The target is the anti-anti-sigma factor from Azoarcus.

Target sequence: MSHPADTDQPDAEDRLRVALTGDVDIYAAETLKAQLLDQLLRTRVLELDLAEVSLIDTAGMQILVLLKRTAEREGRELRLSQHSATAAEAIQFLGLGPFFGDPLPIQPQWT

Starting nanobody, numbered sequentially along the chain: DVQLVESGGGLVQPGGSLRLSCAASESSLKDPAMAWYRQGPGEQRELVAVIIKKSMSIYADSVKGRFTISRDNAKNMVYLLMSNLRPEDTAVYYCNRVPSGPWGQGTQVTVSS

Every structure and binding outcome described here is computed, and none is measured.

What does S55K, in the binder's CDR2 loop, do?

Prediction: The modelled interface improves, and S55K enters the working design. Serine only grazes target T21, G22 and D23, whereas lysine makes a backbone-to-backbone hydrogen bond with D23. Its positive charge may also suit this acidic loop residue. Elsewhere, binder Y37 loses its hydrogen bond to target Q35.

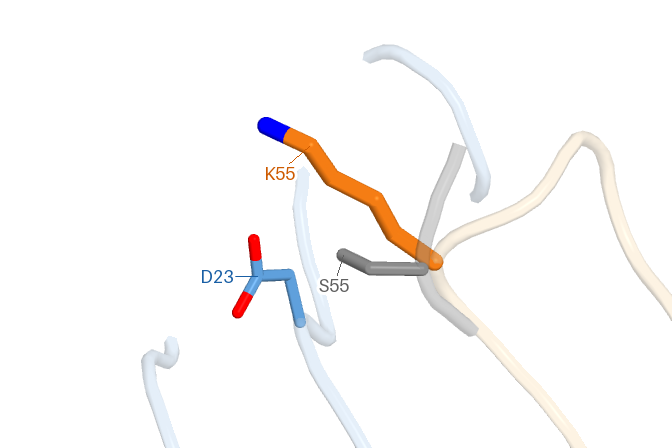
S55K beside target D23, with the old side chain gray, the new one orange and target residues blue. In every panel, a dashed line is a polar contact in that particular model; the text counts only contacts that most of the models share.

How does K53L, in the same loop, fare?

Prediction: It underperforms badly in silico, so K53 stays. Lysine rests against target Y27, but the leucine variant has no reliable placement, leaving no contacts to explain the loss.

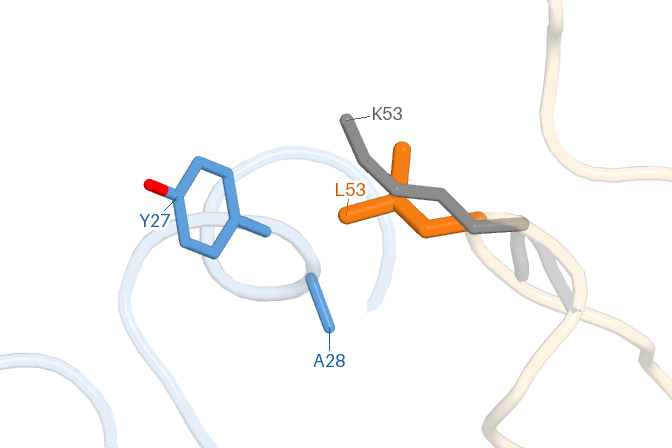
K53L overlaid on the earlier pose, near target Y27 and A28.

What follows from M56D, also in CDR2?

Prediction: The design is expected to bind far more weakly and is set aside. Methionine lies against target L20, V24 and A28, and aspartate yields no dependable pose. Burying a charge in that nonpolar patch is probably costly.

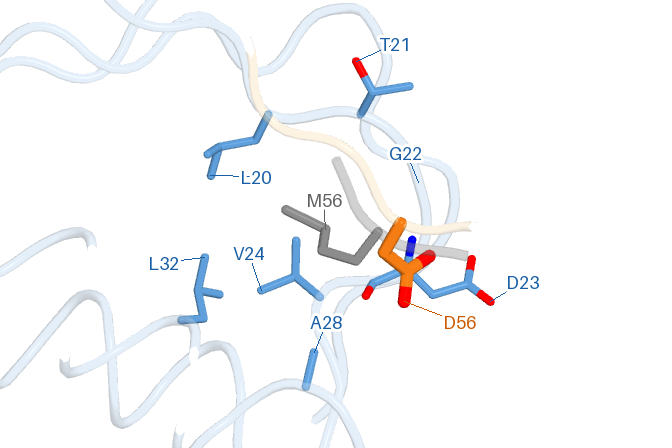
M56D overlaid on the earlier pose, near target L20, V24 and A28.

What if CDR2 takes I52R/S57T together?

Prediction: The modelled interface deteriorates sharply, and neither replacement is kept. Binder I52 touches target A28, T31 and L32, while S57 pairs its backbone with target T21. The variant cannot be placed with confidence. A long, charged arginine may fit poorly against the helix, though this trial does not separate the two.

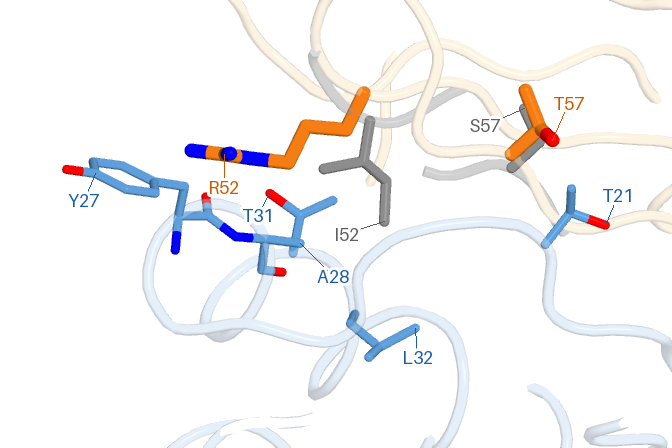
I52R/S57T overlaid on the earlier pose, near target T21, A28, T31 and L32.

How does K53T compare with the working design?

Prediction: It is predicted to bind much more tightly and is carried forward. Contact at this position shifts from target Y27 to A28. Binder K55 and M56 gain packing against target D23, and M56 also reaches target L32. The shorter side chain may let the loop settle closer.

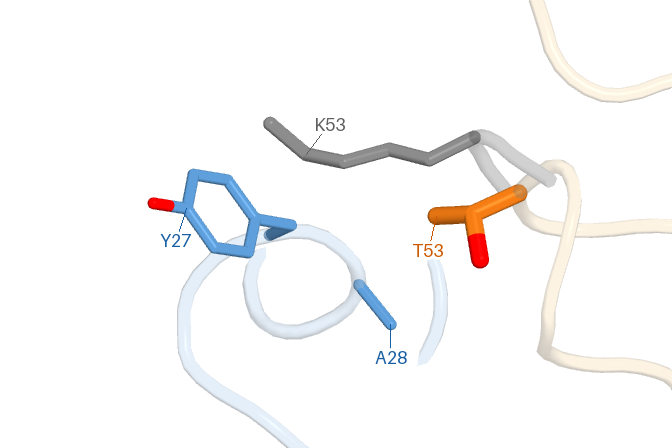
K53T beside target Y27 and A28.

What comes of K55W/S57Q?

Prediction: The pair is expected to hurt greatly and is dropped. Binder K55 and S57 make backbone hydrogen bonds with target D23 and T21, respectively, but the variant finds no convincing pose. Added bulk at either site might disturb that pairing.

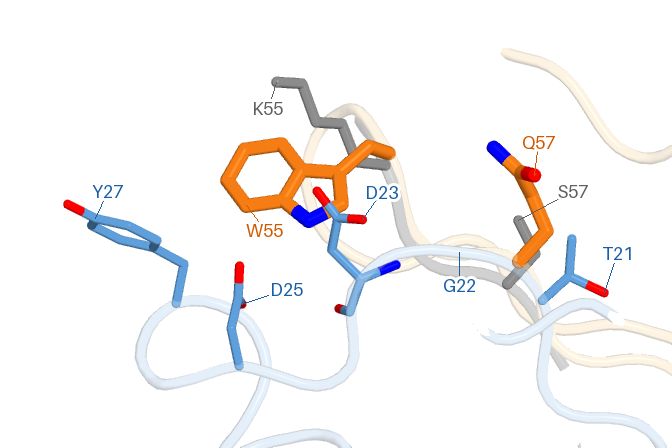
K55W/S57Q overlaid on the earlier pose, near target T21, G22 and D23.

What does Y59W, at the end of CDR2, do?

Prediction: It outperforms in silico and joins the working design. Both aromatic residues make the same backbone hydrogen bond with target A19, so the local contact does not explain the gain. In the binder's framework, Y37 regains its bond to target Q35, the R45 backbone bonds to target R42, and L47 meets target Q39. Binder M56 lets go of target D23 and L32.

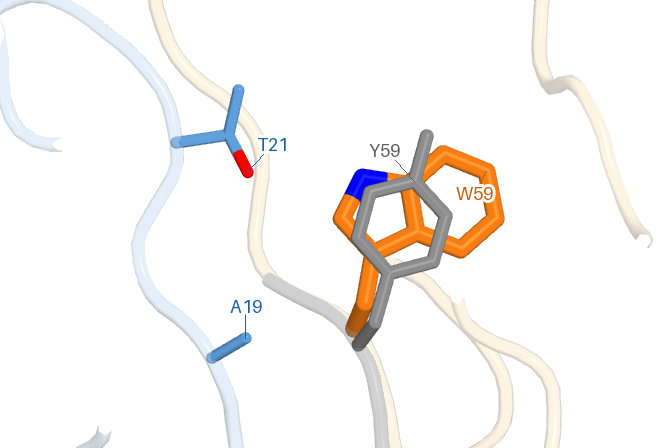
Y59W beside target A19 and T21.

How does S57T fare alone?

Prediction: The modelled interface is essentially unchanged, so S57 remains. Threonine preserves the backbone bond with target T21. This points to I52R as the likelier cause of the earlier I52R/S57T loss.

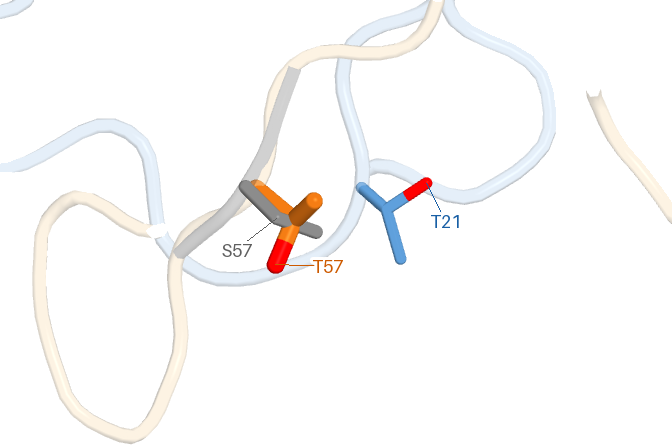
S57T beside target T21.

And what about S57N?

Prediction: Binding is expected to weaken, and serine is retained. The bond with target T21 survives, but binder R45 loses its hydrogen bond to target R42, and binder K64 loses a salt bridge to target E52. Asparagine may shift the binder in a way that serine and threonine do not.

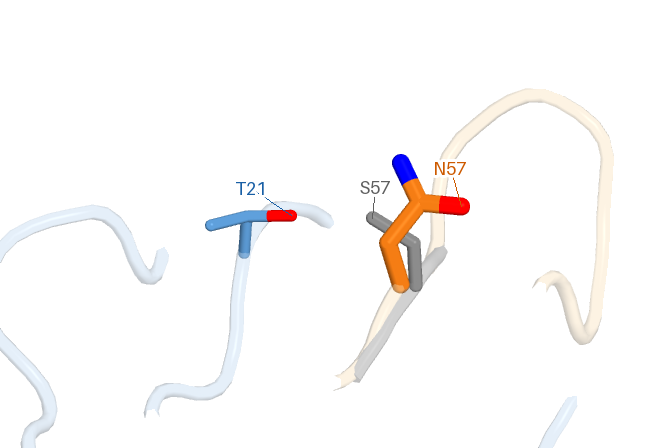
S57N beside target T21.

What happens with A33F in CDR1?

Prediction: The modelled interface deteriorates severely, so A33 stays. Alanine sits against T31 on the target helix, and phenylalanine leaves the binder without a trustworthy pose. There is probably too little room for a ring.

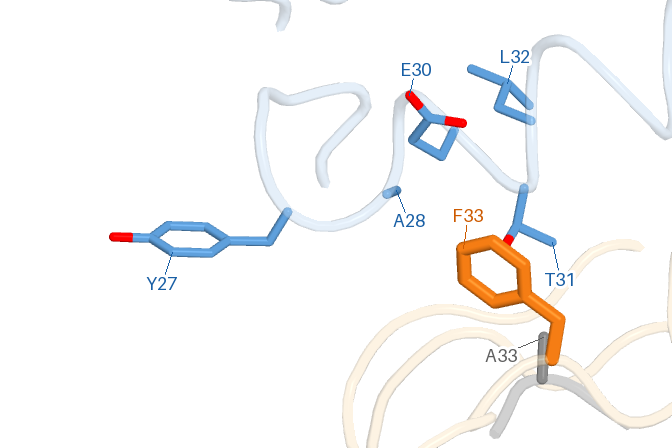
A33F overlaid on the earlier pose, near target A28, E30 and T31.

How does the CDR2 pair T53A/I58L perform?

Prediction: It underperforms by a wide margin in silico and is discarded. Alanine gives up threonine's contact with target A28 and finds no lasting substitute. Leucine keeps isoleucine's contacts with target V18, L20 and L32 and adds Q35 and L36. Touching more residues is thus no guarantee of a gain, and either replacement could be responsible.

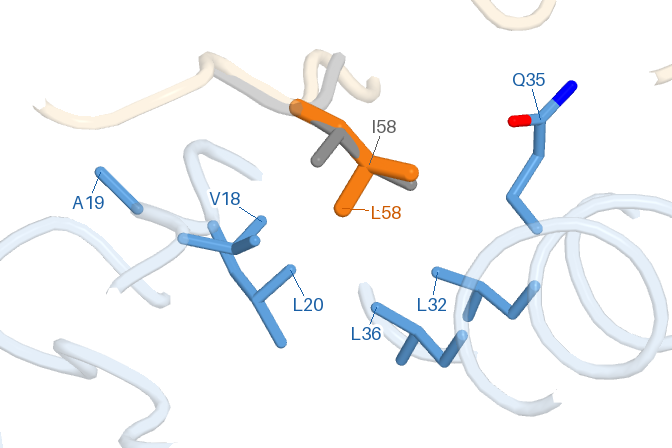
I58L among target V18, L20, L32, Q35 and L36.

What is the effect of I58A?

Prediction: The variant is predicted to bind far more weakly, and I58 is kept. Isoleucine bridges V18 and L20 on the target strand and L32 on its helix. Alanine gives no reliable pose, plausibly because a methyl group cannot fill that space.

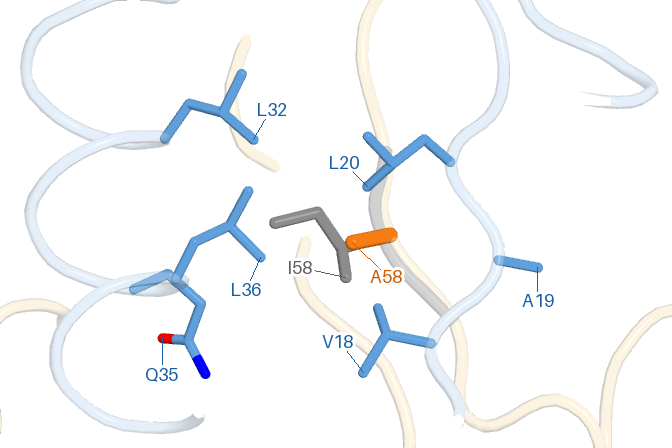
I58A among target V18, L20 and L32.

Where does T53I lead?

Prediction: It is expected to hurt, so T53 remains. Isoleucine leans on target Y27 instead of A28. Binder I52, K55 and V98 lose packing against target L32, D23 and T31, respectively, although binder M56 gains target G22 and binder P99 gains target D38. With lysine and leucine also faring poorly, this position seems to prefer a small side chain, perhaps a polar one.

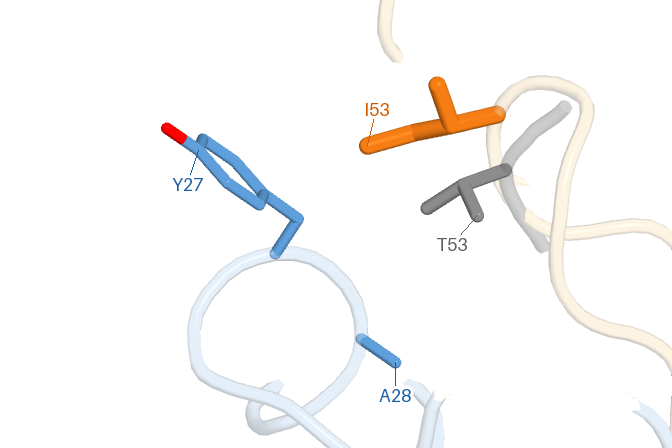
T53I beside target Y27 and A28.

What does I58T/P99L, spanning CDR2 and CDR3, do?

Prediction: The modelled interface deteriorates greatly, and both replacements are dropped. Binder I58 nestles among target V18, L20 and L32, while P99 only brushes target A34. The variant has no credible placement. A polar threonine in the nonpolar patch is a plausible cause, but its effect is not isolated.

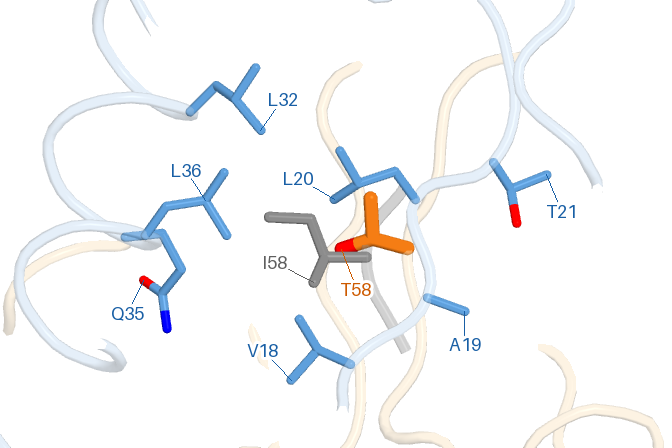
I58T overlaid on the earlier pose, near target V18, L20 and L32.

How does I58N compare?

Prediction: It strongly underperforms in silico and is not adopted. Asparagine is near isoleucine in size, yet no dependable pose emerges. Its amide probably finds few hydrogen-bond partners among target V18, L20 and L32.

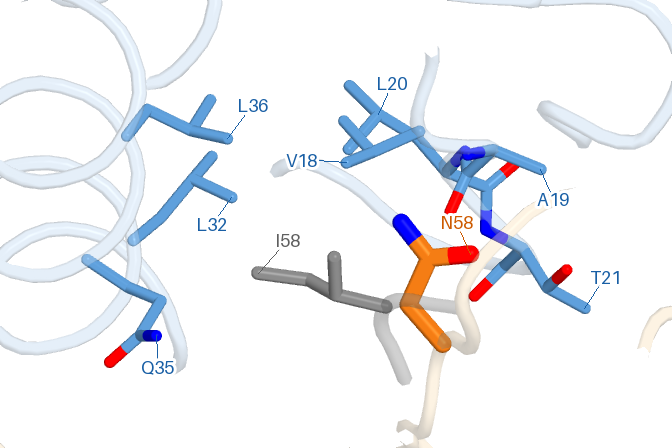
I58N overlaid on the earlier pose, near target V18, L20 and L32.

What comes of V98I in CDR3?

Prediction: Computed binding stays about level, and the working design keeps V98. Both side chains touch target T31. Binder M56 gains contact with target D23 while binder R45 loses its bond to target R42, with no clear net benefit.

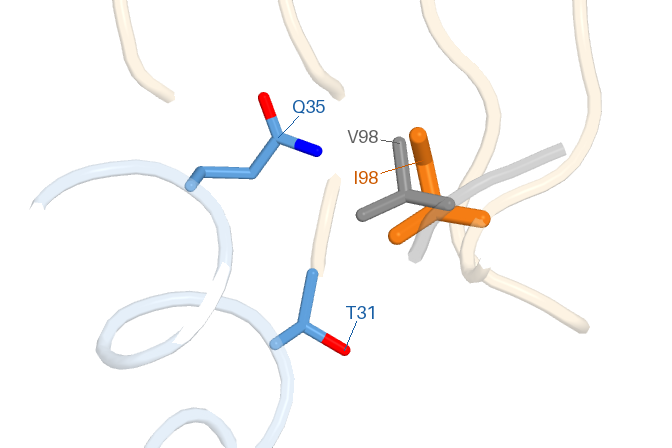
V98I beside target T31 and Q35.

What happens with I58K?

Prediction: It is expected to hurt severely, so isoleucine stays. The lysine variant cannot be positioned reliably. Its flexible chain and charged tip are probably a poor match for target V18, L20 and L32.

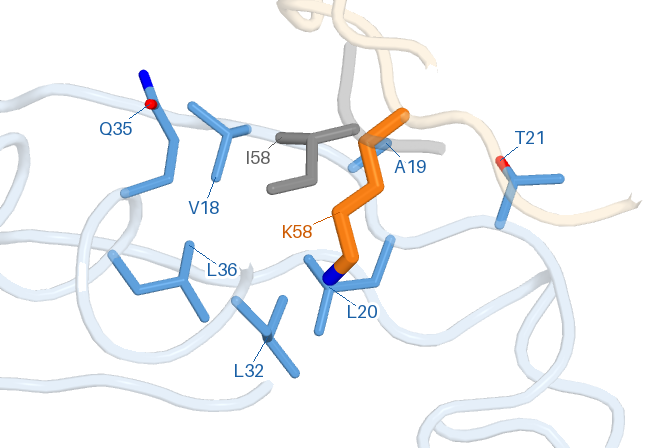
I58K overlaid on the earlier pose, near target V18, L20 and L32.

How does the CDR3 pair V98G/P99T fare?

Prediction: The modelled interface improves, and both replacements are kept. Valine's packing against target T31 gives way to a hydrogen bond from the glycine backbone to target Q35. Where proline only skims target A34, threonine rests on Q35 and D38. Binder M56 also gains target G22 and D23. A more flexible CDR3 may follow the helix better, though neither replacement can be credited alone.

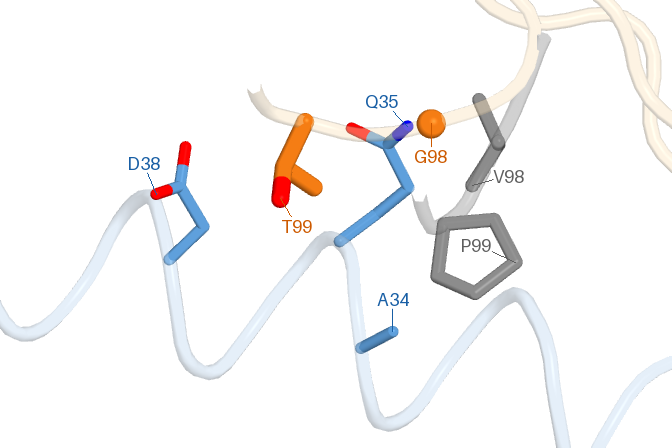
V98G/P99T near target A34, Q35 and D38, with the old binder overlaid on the new pose.

The best design overall carries K53T/S55K/Y59W/V98G/P99T. It has a confidently modelled interface and is predicted to bind much more tightly than the starting nanobody.

Final sequence: DVQLVESGGGLVQPGGSLRLSCAASESSLKDPAMAWYRQGPGEQRELVAVIITKKMSIWADSVKGRFTISRDNAKNMVYLLMSNLRPEDTAVYYCNRGTSGPWGQGTQVTVSS

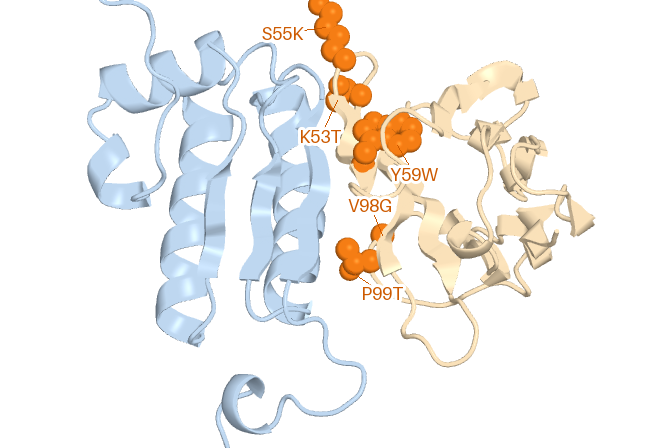
The final complex, with the target pale blue, the binder pale orange and side chains that differ from the start as orange spheres.

Against this target, the predictions favor a CDR2 that runs along the target's strand and adjoining loop. Binder K55, S57 and W59, followed by framework D61, pair their backbones with target D23, T21, A19 and R17, respectively. Side chains still matter here: lysine is preferred to serine at 55, tryptophan to tyrosine at 59, and serine or threonine to asparagine at 57. Binder D61 and K64 add salt bridges to target R17 and D49, though neither is varied.

The favored nonpolar core is binder I52, M56 and I58, covering target V18, L20, V24, A28 and L32. Facing the helix, the models prefer small binder residues: alanine at 33, threonine at 53, and glycine with threonine at 98 and 99. They argue against charge at 56 and probably 52, a tiny, polar or charged residue at 58, a bulky ring at 33, and larger side chains at 53.